The target was the phage gp6-like head-tail connector protein from Phyllobacteriaceae.

Target sequence: MAVNLADLKAECRVLHSHEDTLLQRKLDTAKIFVESRIGQKLDEFEDGVPAPLDEAVLKVAAHLYEWRGVASETALTQIPEGFRALVNIYRKRPFA

Starting minibinder sequence: SIKDIIELIIAVIKLIKQVIKEIPKNPDKREELIQELKQYLSLLAELISDLIKAVKEARKKKKGGGKNHQ

A model of the two together, with the target as the first chain:
């Protein structure tokens, strides 16, 4: 796992540990979301997760944490547009 | 792949089960946990839609063979 809980806590500027379970769930969710968009599991990259995908996971997780009290529909639809560009580069659809 | 989508669906279901167990344990965070649950249900619905599309495409390739459709 390239992005870890400490990385997410740094991104969100969380200095305590009493939300670690919540933050870990947001990280897990972000990984699933990125994997669903690229069409493959992050652990399938032989040379490790590419840095742009690590950044995408981190940004999605931080976004989900920041918006954690908002309706799920709003949180997921407001993911930044730059995320889409990063993910599309790694989408598993070789075009002939 | 279809297998990867199914694995992601299973992972989301595990997260849903985890949150459901936490709601009665954390009454002071009930609303926040319910919103988290709604997020996972939305993601699950999206993954199920992706699965249906992938299955339909796989069925078209198997049935069509490239011969019967324009």
């Amino acid at each position: 796992m390239a992005v870890n809980l400490a990385d997410l806590k740094a991104e969100c500027r969380v200095l305590h540990s009493h939300e670690d379970t919540l933050l870990q769930r947001k990280l897990d969710t972000a990984k699933i979301f990125v994997e669903s968009r690229i069409g493959q599991k992050l652990d399938e990259f032989e040379d490790g997760v590419p840095a742009p995908l690590d950044e995408a996971v981190l940004k999605v997780a931080a976004h989900l944490y920041e918006w954690r009290g908002v309706a799920s529909e709003t949180a997921l639809t407001q993911i930044p547009e730059g995320f889409r560009a990063l993910v599309n580069i790694y989408r598993k659809r070789p075009f002939a | 792949s279809i297998k990867d989508i199914i694995e992601l669906i299973i992972a989301v279901i595990k997260l849903i089960k985890q949150v459901i167990k936490e709601i009665p344990k954390n009454p002071d965070k009930r609303e926040e946990l319910i919103q988290e649950l709604k997020q996972y249900l939305s993601l699950l619905a999206e993954l199920i839609s992706d699965l249906i599309k992938a299955v339909k495409e796989a069925r078209k390739k198997k049935k069509g063979g490239g011969k019967n459709h324009q």

All structures and binding outcomes described here were predicted by computer, not measured.

## Variant 1: E36→Q

The mutation E36→Q, in the binder's second helix, left a binder predicted to be weaker than the starting design. E36 had packed against target R25 and formed a salt bridge with it, whereas the variant could not be placed on the target with confidence. Glutamine has nearly the shape of glutamate but no charge, which suggested that the charge mattered.

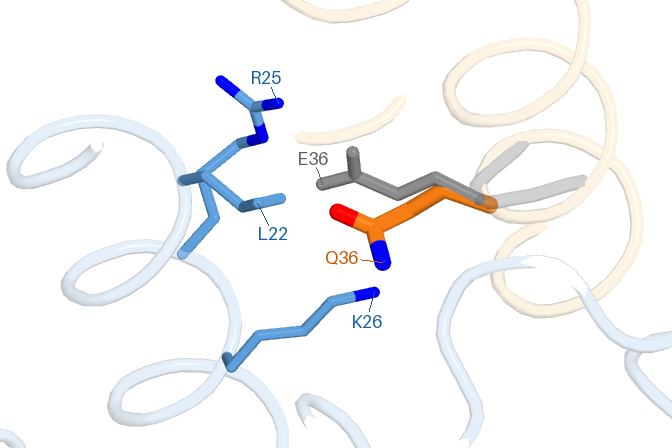
Binder E36→Q, laid onto the earlier design's pose, with the old side chain in gray, the new one in orange, and target L22, R25 and K26 in blue. Here and below, any dashes link polar atoms that lie close in one sampled model; the text goes by what most predictions agree on, which may be fewer bonds.

## Variant 2: L8→F

The L8→F variant, altered in the binder's first helix, was evaluated, and the computed verdict was detrimental. L8 had rested against target I32, E35, S36 and K41. Phenylalanine kept the position hydrophobic, yet no reliable binding arrangement emerged. Its ring may have fitted this patch poorly, but there were no new contacts to show how.

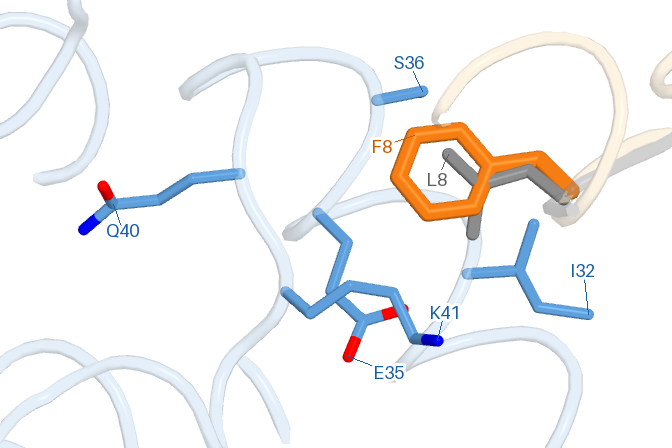
Binder L8→F beside target I32, E35, S36, Q40 and K41.

## Variant 3: Q39→H

For Q39→H, in the binder's second helix, predicted binding showed a loss relative to the starting design. Q39 had packed against target S72 and shared a backbone hydrogen bond with it. With histidine, the binder's placement became uncertain, perhaps because a shorter side chain with a rigid ring could not follow the path of the flexible glutamine.

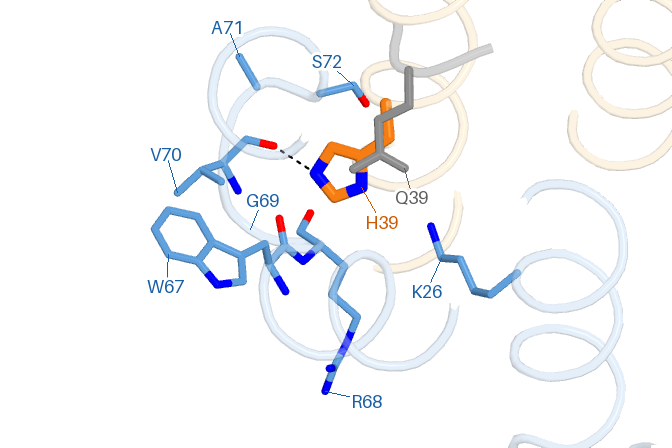
Binder Q39→H with target K26, W67, R68, G69, V70, A71 and S72.

## Variant 4: V12→M and L47→N

When V12→M in the first helix and L47→N in the second were applied to the binder, predicted binding went down. V12 had touched target I32, and L47 had touched target S36, but the variant gave no dependable model of the complex. The longer methionine might have caused crowding, or the polar asparagine might have given up useful packing; the two effects could not be separated.

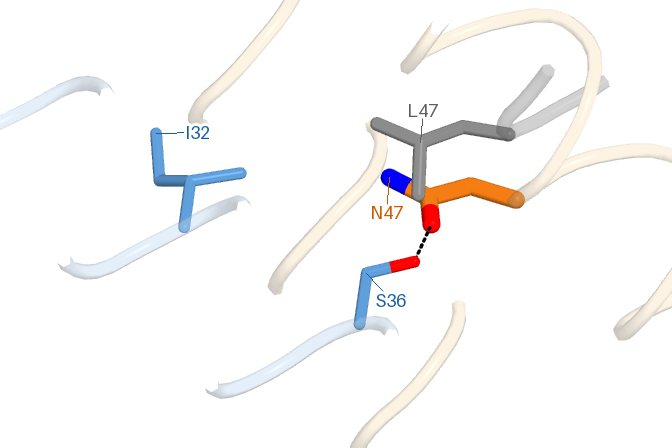
Binder L47→N with target I32 and S36.

## Variant 5: Y40→W and S42→Y

Modeling suggested that, upon Y40→W and S42→Y in its second helix, the binder lost affinity for the target. Y40 had packed against target T29 and hydrogen-bonded to it, while binder S42 had no consistent partner. The variant found no convincing position on the target. Both mutations added bulk, and either could have been responsible.

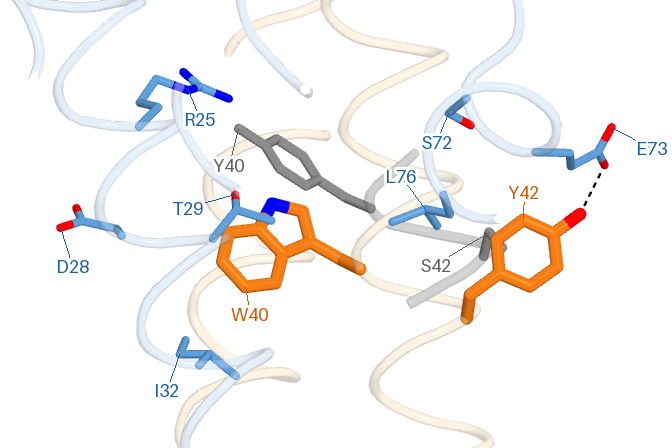
Binder Y40→W and S42→Y among target R25, D28, T29, I32, S72, E73 and L76.

## Variant 6: A11→K

A11→K, in the binder's first helix, left an about equally good binder in the prediction. Lysine packed against target I32 as alanine had, probably through the hydrocarbon part of its side chain, though binder L8 lost its contact with target K41. The added charge found no partner, and the starting design was kept.

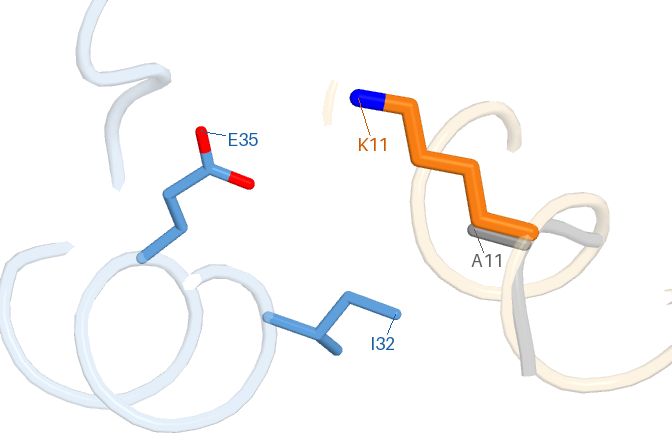
Binder A11→K next to target I32 and E35.

## Variant 7: V12→I and L15→S

The pair V12→I and L15→S, both in the binder's first helix, was assessed and predicted to be detrimental. V12 had leaned on target I32, while L15 had only grazed target R25, D28, T29 and I32. The variant's contacts could not be established. Exchanging leucine for a small polar serine was the more drastic chemical change, but neither mutation was tested alone.

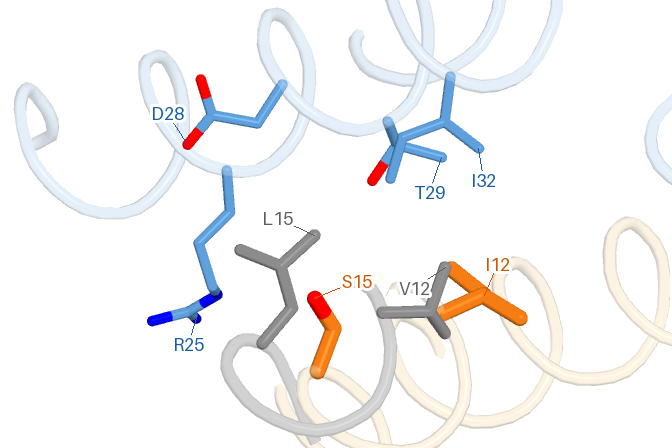
Binder L15→S and V12→I with target R25, D28, T29 and I32.

## Variant 8: E22→W

Binding was examined for E22→W, in the binder's first helix, and the result was a predicted loss against the starting design. E22 had formed a salt bridge with target R25, which tryptophan cannot do, and the variant had no well-defined placement. As at binder position 36, removing an acid beside this arginine appeared costly.

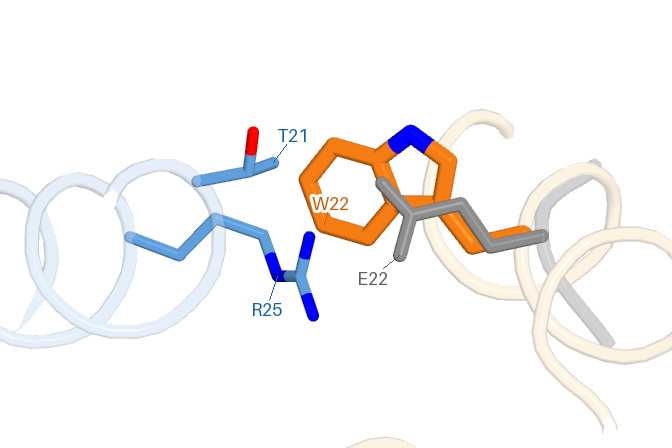
Binder E22→W, laid onto the earlier design's pose, near target T21 and R25.

## Variant 9: L8→W

When L8→W was applied to the binder's first helix, predicted binding went up sharply. Tryptophan kept leucine's contacts with target I32, E35, S36 and K41, reached on to target loop residues G39 and Q40, and hydrogen-bonded to target E35. Elsewhere, binder E32 gained a contact with target G69.

Since phenylalanine had fared worse than leucine, an aromatic ring alone did not explain the gain. The likelier advantage was tryptophan's broader surface together with its ring NH, a hydrogen bond donor that phenylalanine lacks. This variant became the best design so far, and W8 was carried forward.

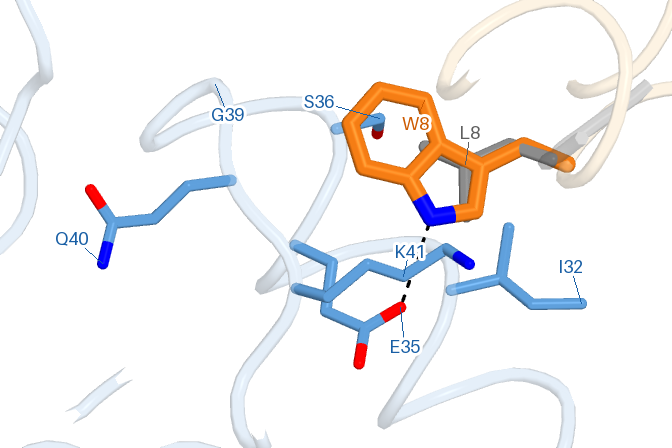
Binder L8→W against target I32, E35, S36, G39, Q40 and K41.

## Variant 10: S42→K

Modeling suggested that, upon S42→K in its second helix, the binder lost much affinity relative to the best design so far. Serine had made no lasting contact, whereas lysine packed against target E73. A lysine beside a glutamate would ordinarily look favorable, so the contacts did not explain the loss.

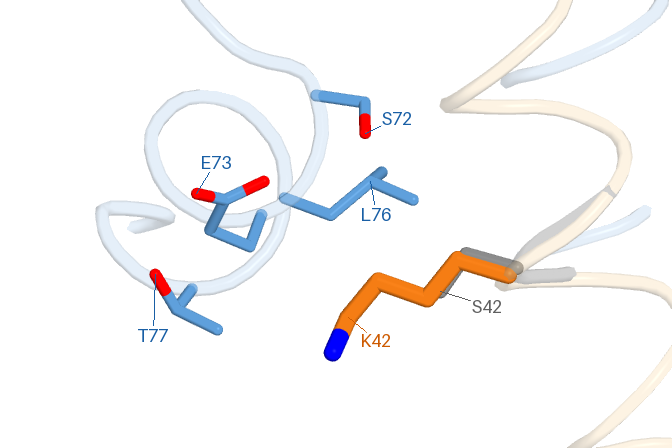
Binder S42→K with target S72, E73, L76 and T77.

## Variant 11: L15→F

L15→F, in the binder's first helix, left a binder predicted to be far weaker. In the best design so far, L15 lay against target R25 and D28; with phenylalanine, no trustworthy complex was obtained. The wider, rigid ring may have crowded the area around target R25, the partner of the binder's acidic residues.

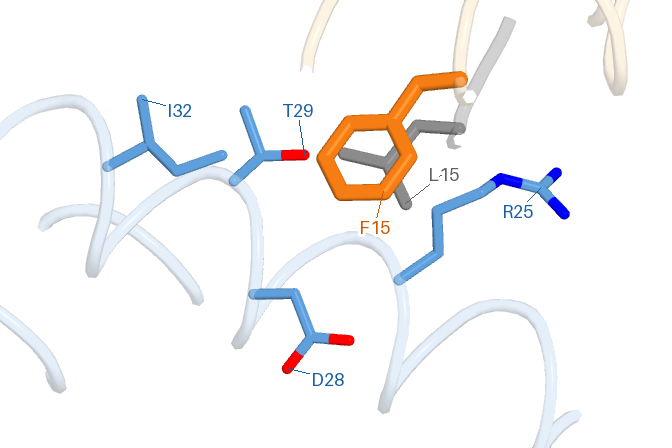
Binder L15→F beside target R25, D28, T29 and I32.

## Variant 12: D4→N

The D4→N variant, altered early in the binder's first helix, was evaluated, and the computed verdict was beneficial. D4 had held its negative charge close to that of target E44. Asparagine, similar in size but neutral, hydrogen-bonded to that glutamate and packed against target K41, plausibly turning a repulsion into an attraction. N4 joined W8 in the best design so far.

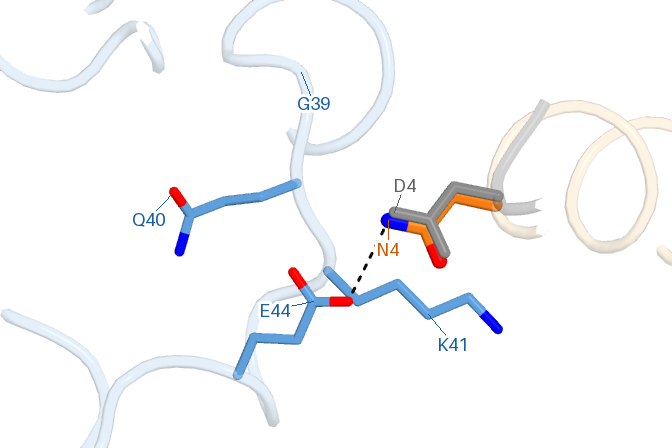
Binder D4→N with target G39, Q40, K41 and E44.

## Variant 13: S42→K with N4 present

S42→K was examined in the binder that now carried N4, and the result was a predicted loss relative to the best design so far. Where serine had lacked a regular partner, lysine only brushed target E73 and T77. The contacts again offered no clear cause, but lysine at this second-helix position had now been unfavorable in two backgrounds.

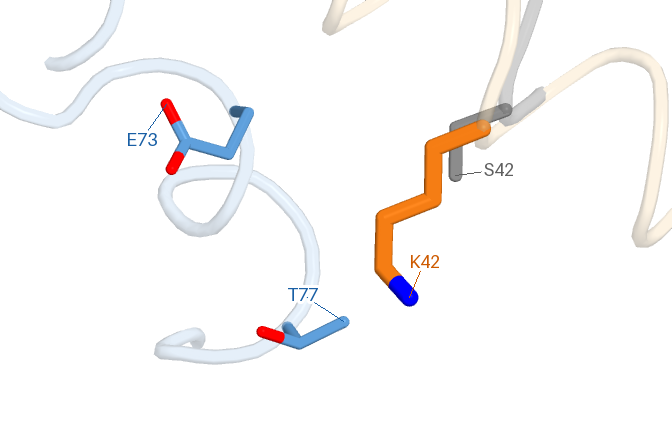
Binder S42→K near target E73 and T77.

## Variant 14: Q35→V

When Q35→V was applied to the binder's second helix, predicted binding stayed about flat. Glutamine had packed against target G69, and valine touched both G69 and its neighbor V70. This stretch of the target seemed to accept either a polar or a small hydrophobic partner, and binder Q35 was retained.

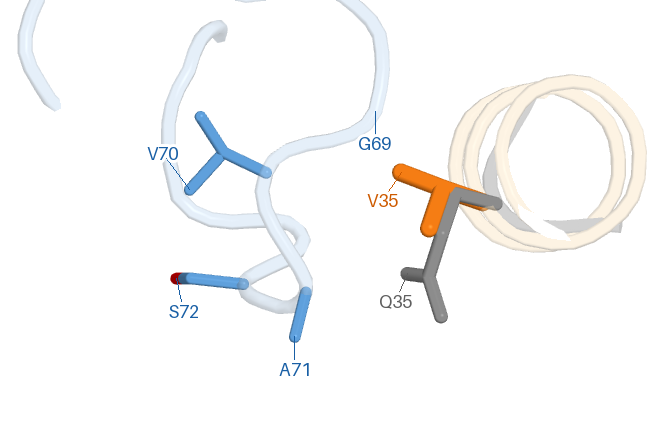
Binder Q35→V alongside target G69, V70, A71 and S72.

## Variant 15: Q18→R

Modeling suggested that, upon Q18→R in its first helix, the binder lost a great deal of affinity. Glutamine had rested on target R25, whereas arginine formed a salt bridge with target D28 instead. The new positive charge may have disturbed target R25 and its pairing with the binder's acids. Whatever the cause, gaining a salt bridge did not guarantee a better design.

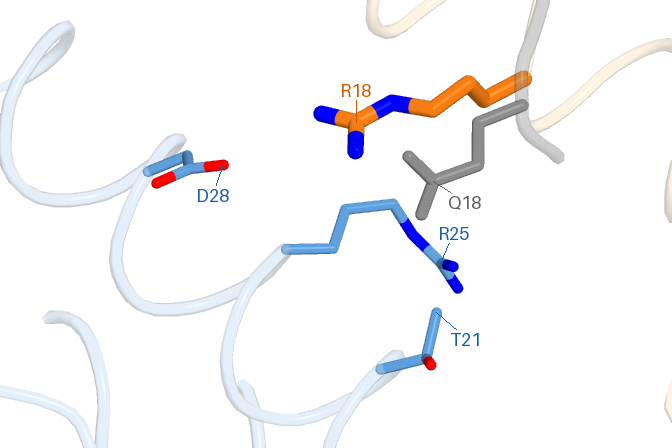
Binder Q18→R with target T21, R25 and D28.

## Variant 16: Y40→L and E46→M

Together, Y40→L and E46→M in the binder's second helix left a binder predicted to be stronger. L40 kept the packing against target T29 but gave up tyrosine's hydrogen bond to it. M46 traded a salt bridge with target R37 for packing against the hydrophobic target residues F33 and L76.

Other contacts shifted too. Binder K29 gained a hydrogen bond to the backbone of target H18, and binder Q35 gained packing against target R68 and a hydrogen bond to target S72. Binder N4 lost its hydrogen bond to target E44, and binder E32 no longer packed against target R68.

A better hydrophobic fit was a reasonable explanation, although neither mutation could be credited alone. Both were carried forward in the best design so far.

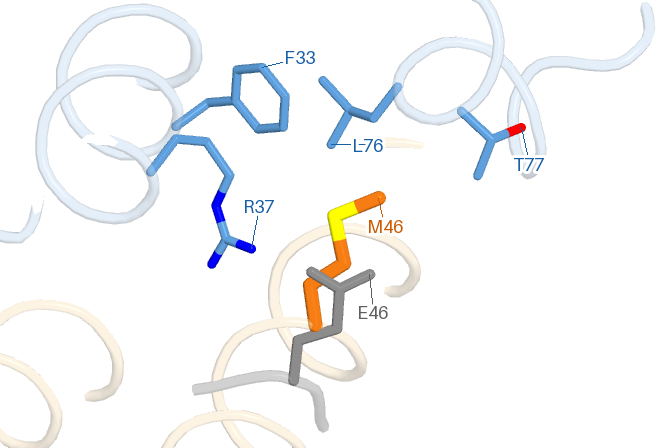
Binder E46→M among target F33, R37, L76 and T77.

## Variant 17: E36→L

E36→L, in the binder's second helix, was assessed and predicted to be strongly detrimental. E36 had packed against target L22 and R25 and formed a salt bridge with the latter; the leucine variant could not be positioned reliably. Both a polar and a hydrophobic neutral replacement had now fared worse, strengthening the inference that this position needed its negative charge.

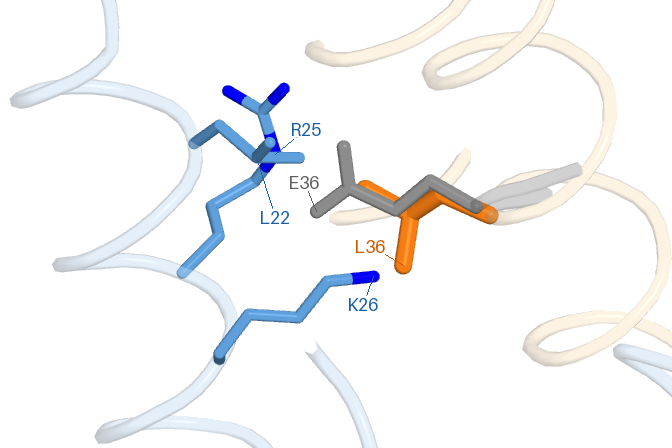
Binder E36→L, laid onto the earlier design's pose, with target L22, R25 and K26.

## Variant 18: K62→A

For K62→A, late in the binder's second helix, predicted binding was roughly at parity with the best design so far. Neither lysine nor alanine made a persistent contact with the target, which probably accounted for the indifference. The mutation was not kept.

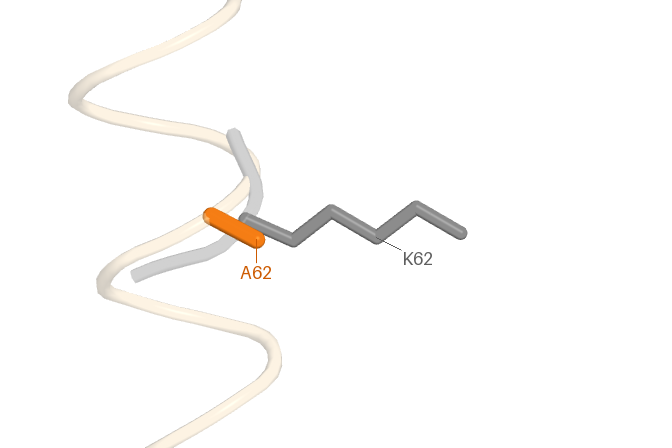
Binder K62→A, with no target residue close enough to be drawn.

## Variant 19: Q39→M

When Q39→M was applied to the binder's second helix, predicted binding stayed about level. Glutamine had hydrogen-bonded to target K26 and the backbone of target L64, while packing against target L64 and S72. Methionine lost those bonds, kept the packing, and added contacts with target T29 and L76.

Elsewhere, binder N4 and E32 regained their contacts with target E44 and R68, respectively, and binder K29 exchanged its bond to target H18 for a salt bridge with target E19. Binder Q35 and K38 lost their respective packing against target R68 and S72. Gains and losses apparently balanced, and Q39 was retained. The contrast with histidine hinted that a long, flexible side chain mattered more here than polarity.

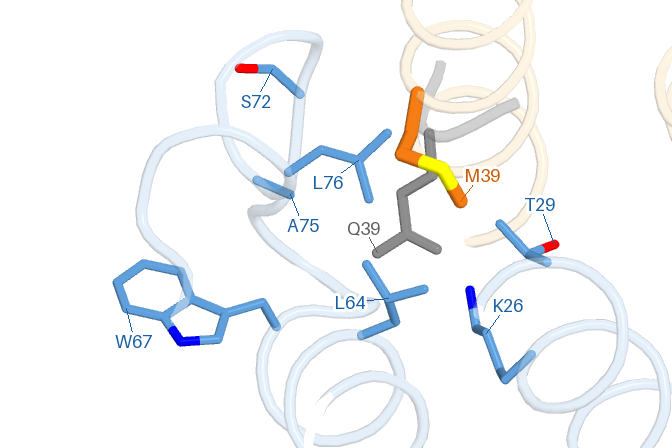
Binder Q39→M with target K26, T29, L64, W67, S72, A75 and L76.

## The final design

The best design overall was variant 16, which carried D4→N, L8→W, Y40→L and E46→M. It was predicted to bind far better than the starting design, and its interface was modeled with moderate confidence.

Final sequence: SIKNIIEWIIAVIKLIKQVIKEIPKNPDKREELIQELKQLLSLLAMLISDLIKAVKEARKKKKGGGKNHQ

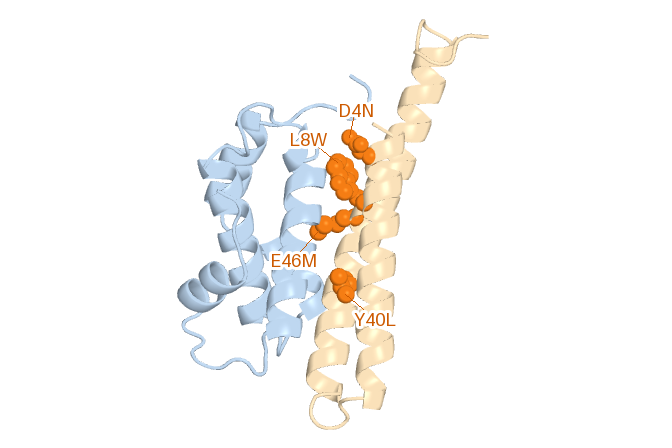
The whole final complex, with the target in pale blue, the binder in pale orange, and the side chains that differ from the start as orange spheres.

## What the target favored

On the binder's first helix, the predictions most clearly favored tryptophan at position 8, spanning the target patch from I32 to K41 and hydrogen-bonding to target E35. They also preferred neutral asparagine to aspartate at binder position 4, near target E44. Around target R25, they favored glutamates at binder positions 22 and 36, one from each helix, with leucine alongside at position 15.

On the binder's second helix, the predictions favored L40 and M46 as a pair. With binder L43, these formed a hydrophobic face against target T29, I32, F33 and L76. Binder position 39 suited a flexible glutamine or methionine, while the mutations tried at positions 11, 35 and 62 made little difference.

The predictions disfavored removing either acid that paired with target R25. They also disfavored giving the binder phenylalanine at position 8 or 15, histidine at 39, arginine at 18 or lysine at 42, even though the last two could reach an acidic residue on the target.